The target is a DUF2203 domain-containing protein from Archaea.

Target sequence: MKKRYFTLEEAENLLPEISIKLNKLIRISKAIQLFNKVEIDYEDEFEFITQEINSRKSSHKLYYEFYALLEEVLNYGAIVKDLNFGLVDFYSKHNNKEIFLCWQLGENKIKYWHESDSGYDERKPIELLNKA

Starting antibody Fv, with heavy chain (HC) and light chain (LC) each numbered sequentially: VH: EVQLQESGPSLVKPSQTLSLTCSVTGDSKDYDSWSWIRKFPGNKLEYMGYILFEDVTFYHPSLKSRISITRDTSKNQYYLQLNSVTTEDTATYYCASEDSFVWGAGTTVTVSS VL: DIVLTQSPATLSVTPGDSVSLSCRASQSVRSILHWYQQKSHESPRLLIKYASMLASGIPSRFSGSGSGTDFTLSINSVETEDFGMYFCQQAYGLFVTFGGGTKLEIK

The predicted pose of the binder on its target:
Amino acid sequence: MKKRYFTLEEAENLLPEISIKLNKLIRISKAIQLFNKVEIDYEDEFEFITQEINSRKSSHKLYYEFYALLEEVLNYGAIVKDLNFGLVDFYSKHNNKEIFLCWQLGENKIKYWHESDSGYDERKPIELLNKA
Amino acid sequence: EVQLQESGPSLVKPSQTLSLTCSVTGDSKDYDSWSWIRKFPGNKLEYMGYILFEDVTFYHPSLKSRISITRDTSKNQYYLQLNSVTTEDTATYYCASEDSFVWGAGTTVTVSS
Amino acid sequence: DIVLTQSPATLSVTPGDSVSLSCRASQSVRSILHWYQQKSHESPRLLIKYASMLASGIPSRFSGSGSGTDFTLSINSVETEDFGMYFCQQAYGLFVTFGGGTKLEIK
């Protein structure tokens, strides 16, 4: 896959689809976490081994679906920076410099950007990109 | 658009098993996560559990010894079983889509002698 | 379990008033907090997802804000169809929980 640079409009057009996929990623991540924390007490060895096999099979299915879905998001050109925070960056350019358009799950449009060597805490309002 | 409707008995005796069905209609081809929630008298909501693709289930620990969530993909139906009910299980029961946040209409179940 | 505390329990207003409903979490839920409306004899209806995203078909007079532990649902110029119960829900923790609700009623 190739690195893609987005205009603001191009990135915003993807937000509805990315939001759906992020929601599902978060839900799958929580299911994996819950499977790893559940302990079951069984009276015999055969029942214990059977449940361990089934639990491990379910866990592998969840991991497969998680990474398959994460790959779908990456194939849009969107970079998931922090899944639990819902943070996504898009490569863009401003005055021939590489920047990131910065979006967080729950925001209905992209309001911020940051330079390639900074992050979320140093985000700047998108309106600054309209100035010469 | 997806629509959900719960069905089952409105009255169940203590110590019996409560069995409810959630029927799903509309466009659900991309949906694979379904939950059961109940609302007690006094407006308290409890998330009971959910079922994912490949019949992976998760249950709230307070219910895990009594609850079973299953599905029949060919009928597009999801089932709740709650064993050994008491009067404290009296509630309105909802099924919901975790993918779309849509809830069914709800069915009120009274547990009484 | 993460406890969600909604306040006030009851809010009496006249149509046309603007109101804010509070939901506070016992620990951070980041932005994974949803708001539902439930009118008498109806199922819950999603209003806001992920703290601030307006659900499809919901009027723009509804808005949500907050992150972490403090969240607000705002209704700008309440209409008569807005009266009913409002619930917040968190889905960040291992176990989904709901707030106790706020009843919005006509003054």
């Amino acid at each position: 896959m190739k690195k893609r640079y987005f205009t603001l409009e191009e990135a915003e057009n993807l937000l509805p689809e990315i939001s759906i996929k992020l929601n599902k990623l978060i839900r799958i991540s929580k299911a994996i976490q819950l499977f790893n924390k559940v302990e079951i007490d069984y009276e015999d060895e055969f029942e214990f081994i059977t449940q361990e096999i089934n639990s491990r099979k379910s866990s592998h299915k969840l991991y497969y679906e998680f990474y398959a879905l994460l790959e779908e998001v990456l194939n849009y050109g969107a970079i998931v920076k922090d899944l639990n925070f819902g943070l996504v960056d898009f490569y863009s350019k401003h005055n021939n410099k590489e920047i990131f358009l910065c979006w967080q799950l729950g925001e209905n449009k992209i309001k911020y950007w940051h330079e390639s060597d900074s992050g979320y805490d140093e985000r700047k309002p998108i309106e600054l990109l309209n100035k010469a | 658009e997806v629509q959900l409707q719960e069905s089952g008995p409105s009255l169940v005796k203590p110590s019996q098993t409560l069995s409810l069905t959630c029927s799903v209609t509309g466009d659900s081809k991309d949906y694979d996560s379904w939950s059961w929630i109940r609302k007690f008298p006094g407006n308290k909501l409890e998330y009971m559990g959910y079922i994912l693709f490949e019949d992976v289930t998760f249950y709230h620990p307070s219910l895990k010894s009594r609850i079973s969530i299953t599905r029949d993909t060919s009928k597009n139906q999801y089932y709740l079983q709650l064993n050994s009910v008491t009067t404290e299980d009296t509630a309105t029961y909802y099924c919901a889509s975790e993918d779309s946040f849509v809830w069914g209409a709800g069915t009120t179940v009274t547990v009484s002698s | 379990d993460i406890v969600l505390t909604q306040s006030p329990a009851t809010l009496s207003v006249t149509p046309g008033d603007s109101v804010s409903l509070s939901c506070r979490a016992s620990q951070s839920v980041r932005s994974i907090l949803h708001w539902y409306q439930q009118k008498s004899h109806e199922s819950p209806r999603l209003l806001i997802k992920y703290a601030s995203m307006l659900a499809s078909g919901i009027p723009s007079r509804f808005s949500g804000s907050g992150s972490g532990t403090d969240f607000t649902l705002s209704i700008n110029s309440v209409e008569t169809e807005d009266f009913g119960m409002y619930f917040c829900q968190q889905a960040y923790g291992l176990f989904v929980t709901f707030g106790g609700g706020t009843k919005l009623e006509i003054k």

All structures here are computed predictions, and each outcome is an assessment of the modelled interface rather than a measurement.

The first variant changes LC tyrosine 50 to arginine and LC serine 52 to isoleucine, and comes out behind the starting design in the prediction. LC Tyr50 hydrogen-bonds to target Asn23 and rests against target Leu105, while LC Ser52 hydrogen-bonds to the backbone of target Gly106. The variant cannot be placed reliably, so its contacts are unknown. Losing the ring or the serine hydroxyl could be responsible.

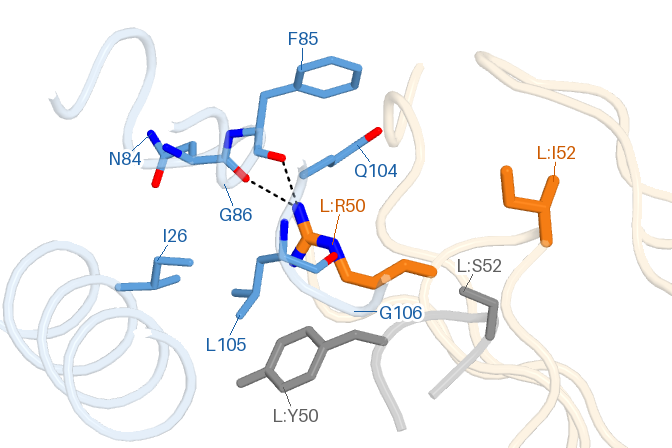
LC tyrosine 50 to arginine and LC serine 52 to isoleucine with target Ile26, Leu105 and Gly106, showing old side chains in gray, new ones in orange and the target in blue. Each close-up shows one of several predicted models, with close polar atoms joined by dashes; the description keeps to bonds found in a majority of the models.

Changing HC tyrosine 50 to arginine and LC arginine 30 to glycine puts the prediction far behind. HC Tyr50 only grazes target Arg27, Ala31 and Leu34, and LC Arg30 lies against target Phe85. Again no dependable binding arrangement emerges. A positive charge near target Arg27 may be repelled, and glycine has no side chain to offer Phe85.

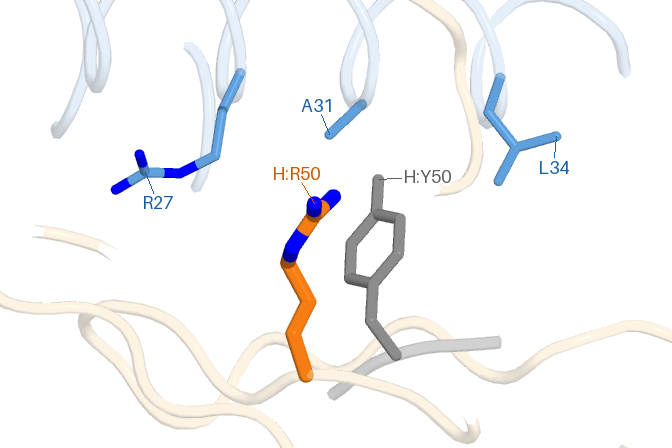
HC tyrosine 50 to arginine, with target Arg27, Ala31 and Leu34.

HC serine 33 to arginine, paired with HC phenylalanine 101 to leucine, also trails by a wide margin. The small serine sits against target Arg27, where another arginine would plausibly bring crowding and repulsion. HC Phe101 only brushes target Asn23. The variant's position on the target is too uncertain to test this explanation.

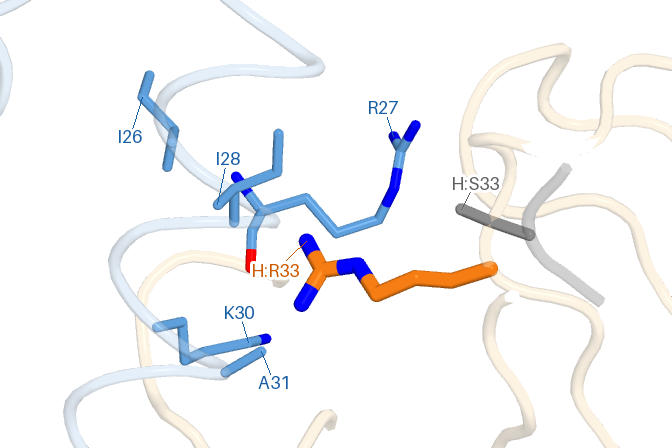
HC serine 33 to arginine, laid onto the earlier design's pose, with target Ile26, Arg27 and Ile28.

With LC serine 31 to aspartate and LC alanine 91 to tryptophan, the variant comes out behind. LC Asp31 turns a marginal contact into a hydrogen bond with the backbone of target Gly106. LC Trp91 gives up the alanine's backbone hydrogen bond to target Lys30 and leans on target Arg27, which loses its contacts with HC Glu98. The bulky ring may disturb the fit around that arginine. The starting design remains the working design.

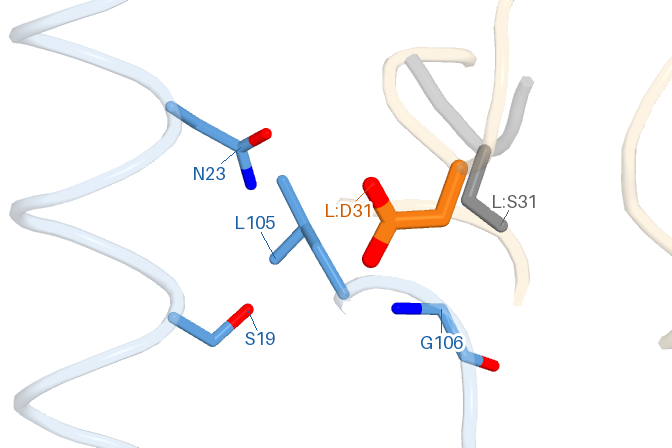
LC serine 31 to aspartate, with the old binder laid onto the new pose, and target Asn23, Leu105 and Gly106.

The next variant takes HC tyrosine 31 to arginine and HC phenylalanine 53 to alanine, and comes out ahead in the prediction. Where the tyrosine has no lasting contact, HC Arg31 forms a salt bridge with target Glu65, lies against Ala68 and hydrogen-bonds through its backbone to Lys24. HC Ala53 surrenders the ring's packing on target Ile28, Leu62 and Glu65. The binder shifts, bringing HC Leu52 onto target Ile28 and HC Ser33 into a hydrogen bond with target Lys24. The gain may lie in this new seating as a whole. Both replacements enter the working design.

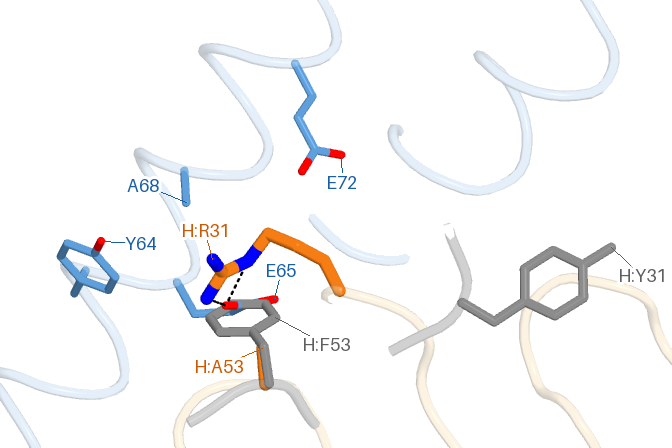
HC tyrosine 31 to arginine and HC phenylalanine 53 to alanine, with the old binder laid onto the new pose, and target Glu65, Ala68 and Glu72.

HC phenylalanine 58 to leucine with LC tyrosine 50 to phenylalanine moves the prediction ahead again. HC position 58 keeps target Ala31 and trades Leu62 for Phe35. LC Phe50 loses the hydroxyl's bond to the backbone of target Ser19, but still covers Ser19, Asn23 and Leu105 and adds Ile20. Framework residue HC Tyr47 gains a hydrogen bond to target Arg27. Both new side chains appear to suit their largely nonpolar patches, and both are carried forward.

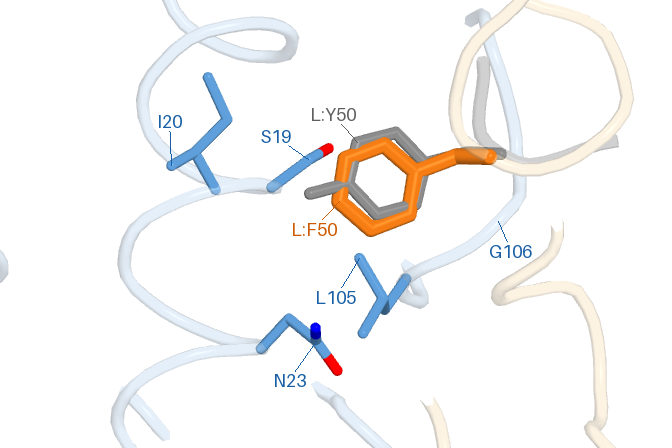
LC tyrosine 50 to phenylalanine, with target Ser19, Ile20, Asn23 and Leu105.

A variant with HC serine 33 to glutamine and LC tyrosine 92 to aspartate comes out level, leaving the working design unchanged. HC Gln33 touches target Lys24 without the serine's hydrogen bond. LC Asp92 retains a backbone bond to target Lys30 and adds a salt bridge to it, while LC Arg30 leaves target Phe85. The gains and losses may cancel.

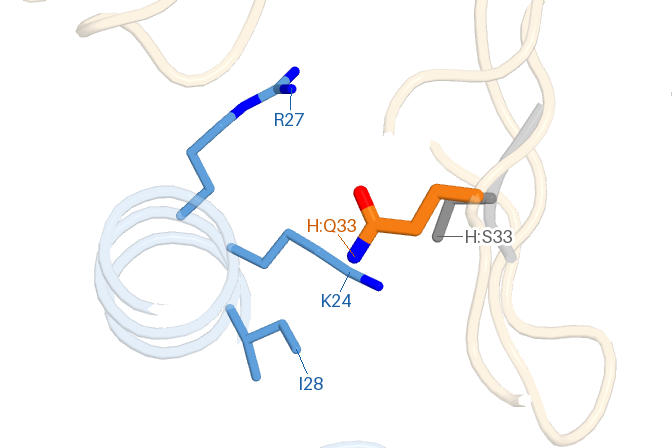
HC serine 33 to glutamine, with target Lys24, Arg27 and Ile28.

HC serine 33 to arginine, this time with LC serine 31 to isoleucine, falls far behind. HC Arg33 loses the hydrogen bond to target Lys24 and puts its charge close to target Arg27, whose bond to HC Tyr47 disappears. LC Ile31 contacts target Gly106 just as serine does. Repulsion is the likelier cause, since uncharged glutamine is tolerated at HC position 33 and both arginine variants fare badly.

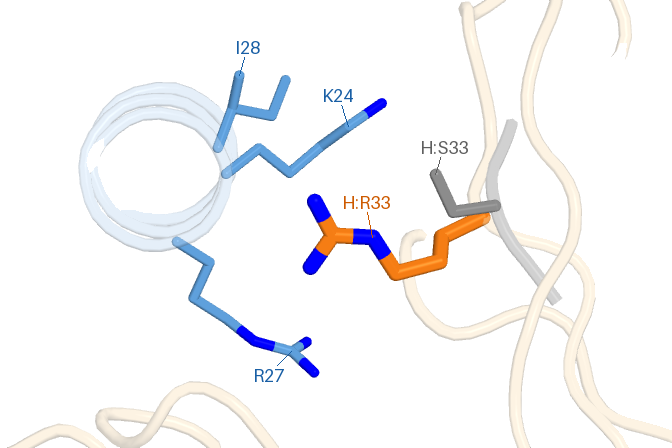
HC serine 33 to arginine, with target Lys24, Arg27 and Ile28.

The prediction drops far behind for HC arginine 31 to isoleucine with HC glutamate 98 to glycine. Neither new residue keeps a stable contact. The salt bridges from HC Arg31 to target Glu65 and from HC Glu98 to target Arg27 vanish, as does the one between HC Asp99 and target Lys24. Weakened charge pairing is a plausible cause, though the share of each replacement is unknown.

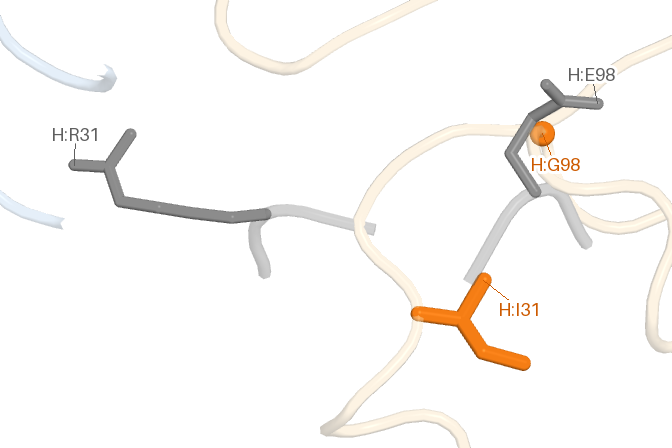
HC arginine 31 to isoleucine and HC glutamate 98 to glycine, with the old binder laid onto the new pose and no target residue near enough to draw.

Replacing HC leucine 58 with histidine and LC leucine 94 with arginine leaves the variant well behind, by a large margin. HC His58 no longer holds target Ala31 and Phe35. LC Arg94 still meets target Ala31 and Leu34, but loses the leucine's packing on Lys30 and backbone bond to Arg27. Histidine may fit the nonpolar patch poorly, and arginine adds positive charge to an already basic stretch of helix.

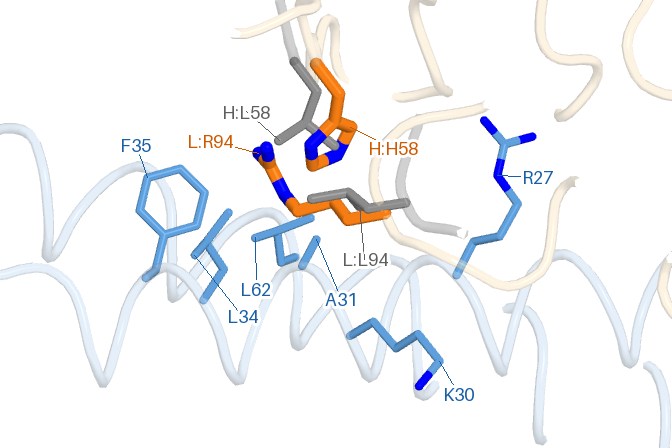
LC leucine 94 to arginine and HC leucine 58 to histidine, with target Arg27, Lys30, Ala31, Leu34 and Phe35.

HC leucine 58 to arginine, together with LC valine 96 to isoleucine, comes out behind. HC Arg58 keeps target Ala31 but loses Phe35. LC Ile96 makes fuller contact with target Arg27 than valine does, while the bond from HC Tyr47 to that arginine is lost. Like the histidine variant, this suggests that HC position 58 prefers a nonpolar side chain.

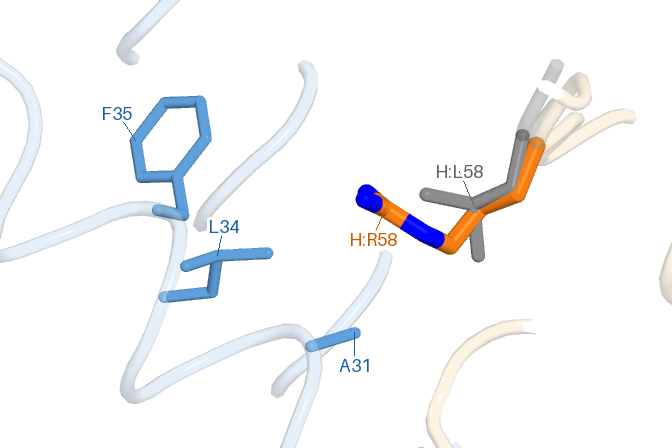
HC leucine 58 to arginine, with target Ala31, Leu34 and Phe35.

Taking LC phenylalanine 50 to alanine and LC serine 52 to alanine sets the prediction back. The ring spans target Ser19, Ile20, Asn23 and Leu105, whereas LC Ala50 scarcely reaches Ser19. LC Ser52 has only faint contact with target Gly106 and Asn108 to lose, so the missing ring probably matters more.

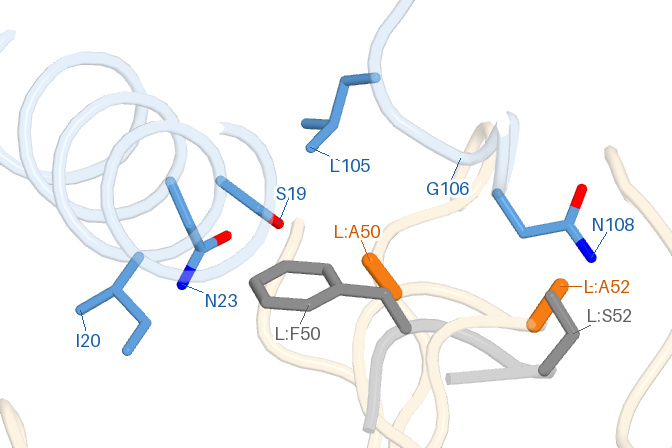
LC phenylalanine 50 to alanine and LC serine 52 to alanine, with target Ser19, Ile20, Asn23, Leu105 and Gly106.

HC serine 33 to aspartate with HC tyrosine 50 to phenylalanine finishes about even and is not kept. HC Asp33 converts the hydrogen bond with target Lys24 into a salt bridge, and either ring at HC position 50 only skims target Arg27. Because HC Asp99 already pairs with target Lys24 in the working design, another acid may add little.

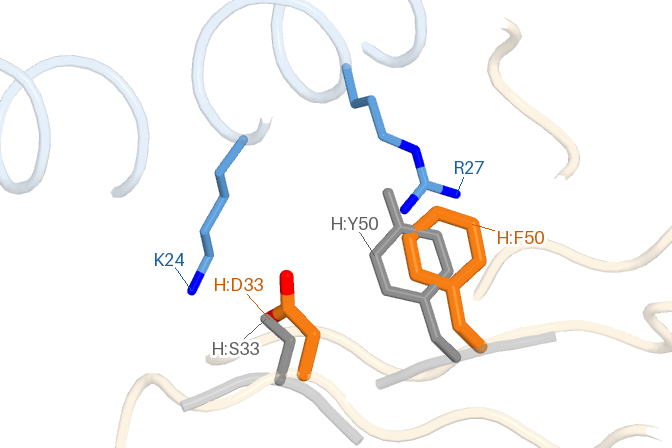
HC serine 33 to aspartate and HC tyrosine 50 to phenylalanine, with target Lys24 and Arg27.

LC alanine 91 to threonine and LC glycine 93 to aspartate together come out ahead. LC Thr91 preserves the backbone hydrogen bond to target Asn23 and adds one from its hydroxyl. LC Asp93 forms a backbone bond to target Arg27, which glycine hardly touches. Its charge may suit this basic helix, although no salt bridge appears. The added hydrogen bonding plausibly explains the gain, and both replacements join the working design.

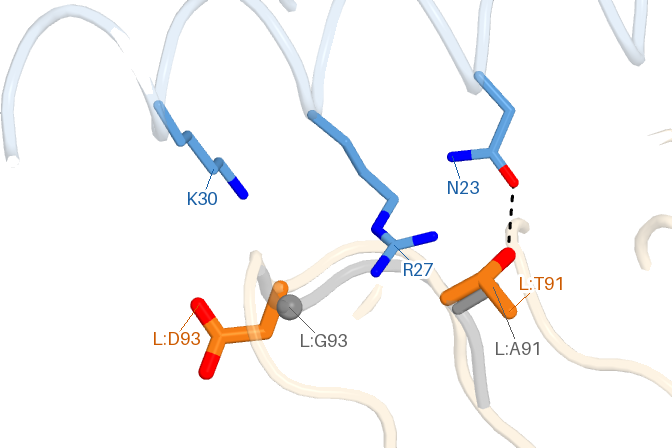
LC alanine 91 to threonine and LC glycine 93 to aspartate, with target Asn23, Arg27 and Lys30.

The prediction holds level for HC arginine 31 to lysine with HC tyrosine 50 to phenylalanine. HC Lys31 keeps the backbone bond to target Lys24 and pairs with Glu72 instead of Glu65. HC Phe50 sits more loosely on target Arg27 than the tyrosine. One salt bridge seems able to stand in for the other, and the working design stays as it is.

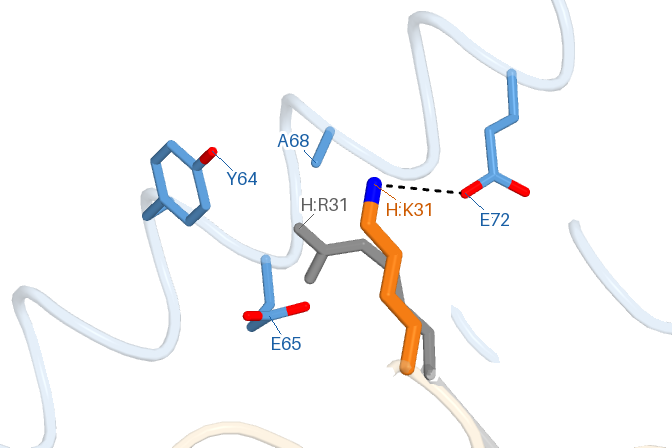
HC arginine 31 to lysine, with target Glu65, Ala68 and Glu72.

HC arginine 31 to methionine plus LC leucine 94 to asparagine is likewise neither ahead nor behind, and is set aside. HC Met31 loses the salt bridge to target Glu65 but packs against Ala68 and Leu69, retaining the backbone bond to Lys24. Length and flexibility may therefore count for more than charge here. LC Asn94 exchanges packing on target Lys30, Ala31 and Leu34 for a side-chain bond to the Arg27 backbone, while LC Phe95 picks up target Leu34.

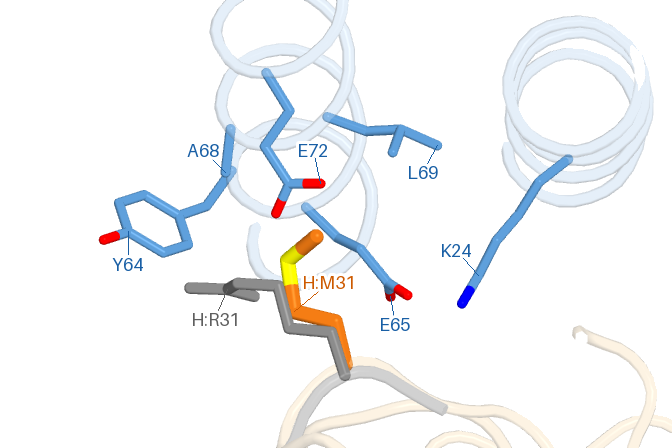
HC arginine 31 to methionine, with target Lys24, Glu65, Ala68 and Leu69.

HC serine 33 to alanine with HC tyrosine 50 to valine comes out level and is not adopted. In the working design, HC Ser33 by now has only slight contact with target Lys24, and alanine behaves similarly. HC Val50 loses the ring's contact with target Arg27, while HC Val56 gains target Phe35. Neither original side chain appears essential.

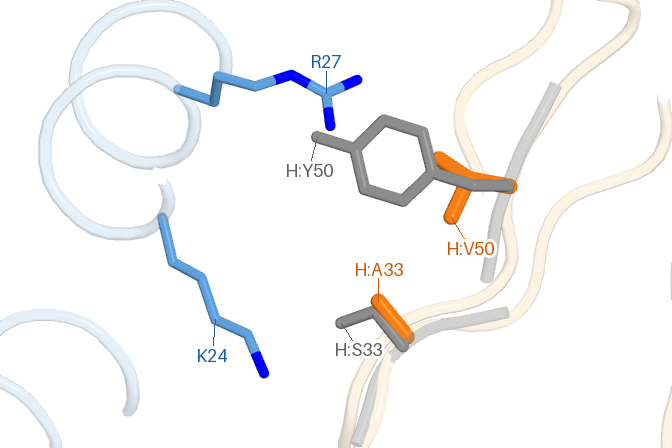
HC serine 33 to alanine and HC tyrosine 50 to valine, with target Lys24 and Arg27.

The best design overall carries HC Arg31, Ala53 and Leu58 with LC Phe50, Thr91 and Asp93. It comes out far ahead of the start in the prediction, with a confidently modelled interface.

Final design: VH: EVQLQESGPSLVKPSQTLSLTCSVTGDSKDRDSWSWIRKFPGNKLEYMGYILAEDVTLYHPSLKSRISITRDTSKNQYYLQLNSVTTEDTATYYCASEDSFVWGAGTTVTVSS VL: DIVLTQSPATLSVTPGDSVSLSCRASQSVRSILHWYQQKSHESPRLLIKFASMLASGIPSRFSGSGSGTDFTLSINSVETEDFGMYFCQQTYDLFVTFGGGTKLEIK

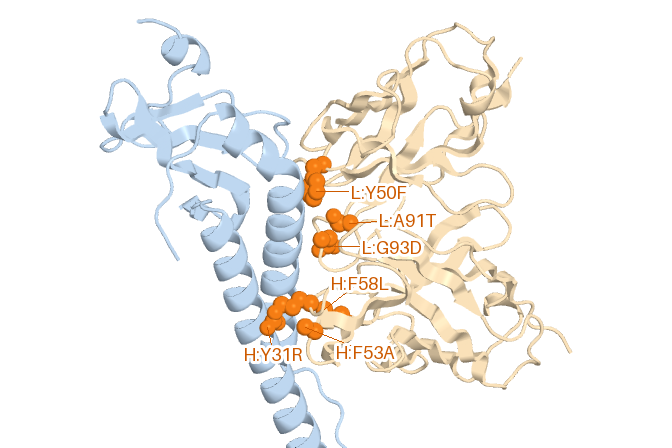
The final complex, with the target pale blue, the binder pale orange and side chains that differ from the start as orange spheres.

The predictions favor a binder that meets the target helix bearing Asn23, Lys24, Arg27 and Lys30 with acids and hydrogen bonds. HC Glu98 pairs with target Arg27, which also bonds to HC Tyr47, and HC Asp99 pairs with target Lys24. A small polar side chain at LC position 91 suits target Asn23, and the backbone of LC residues 91 to 94 bonds along the helix.

Around that polar core, they favor an aromatic ring at LC position 50 over target Ile20 and Leu105, and a nonpolar residue such as leucine at HC position 58 against target Ala31 and Phe35. HC position 31 accepts a long, flexible arginine, lysine or methionine near target Glu65 and Ala68, and is favored as arginine alongside a small HC Ala53. HC positions 33 and 50 tolerate several side chains.

Because replacements come in pairs, individual credit remains an inference. With that limit, the predictions advise against arginine near the basic helix at HC positions 33, 50 and 58 or LC position 94, histidine at HC position 58, and tryptophan at LC position 91. They also disfavor removing the ring at LC position 50, or stripping away the HC Arg31 and Glu98 salt bridges together.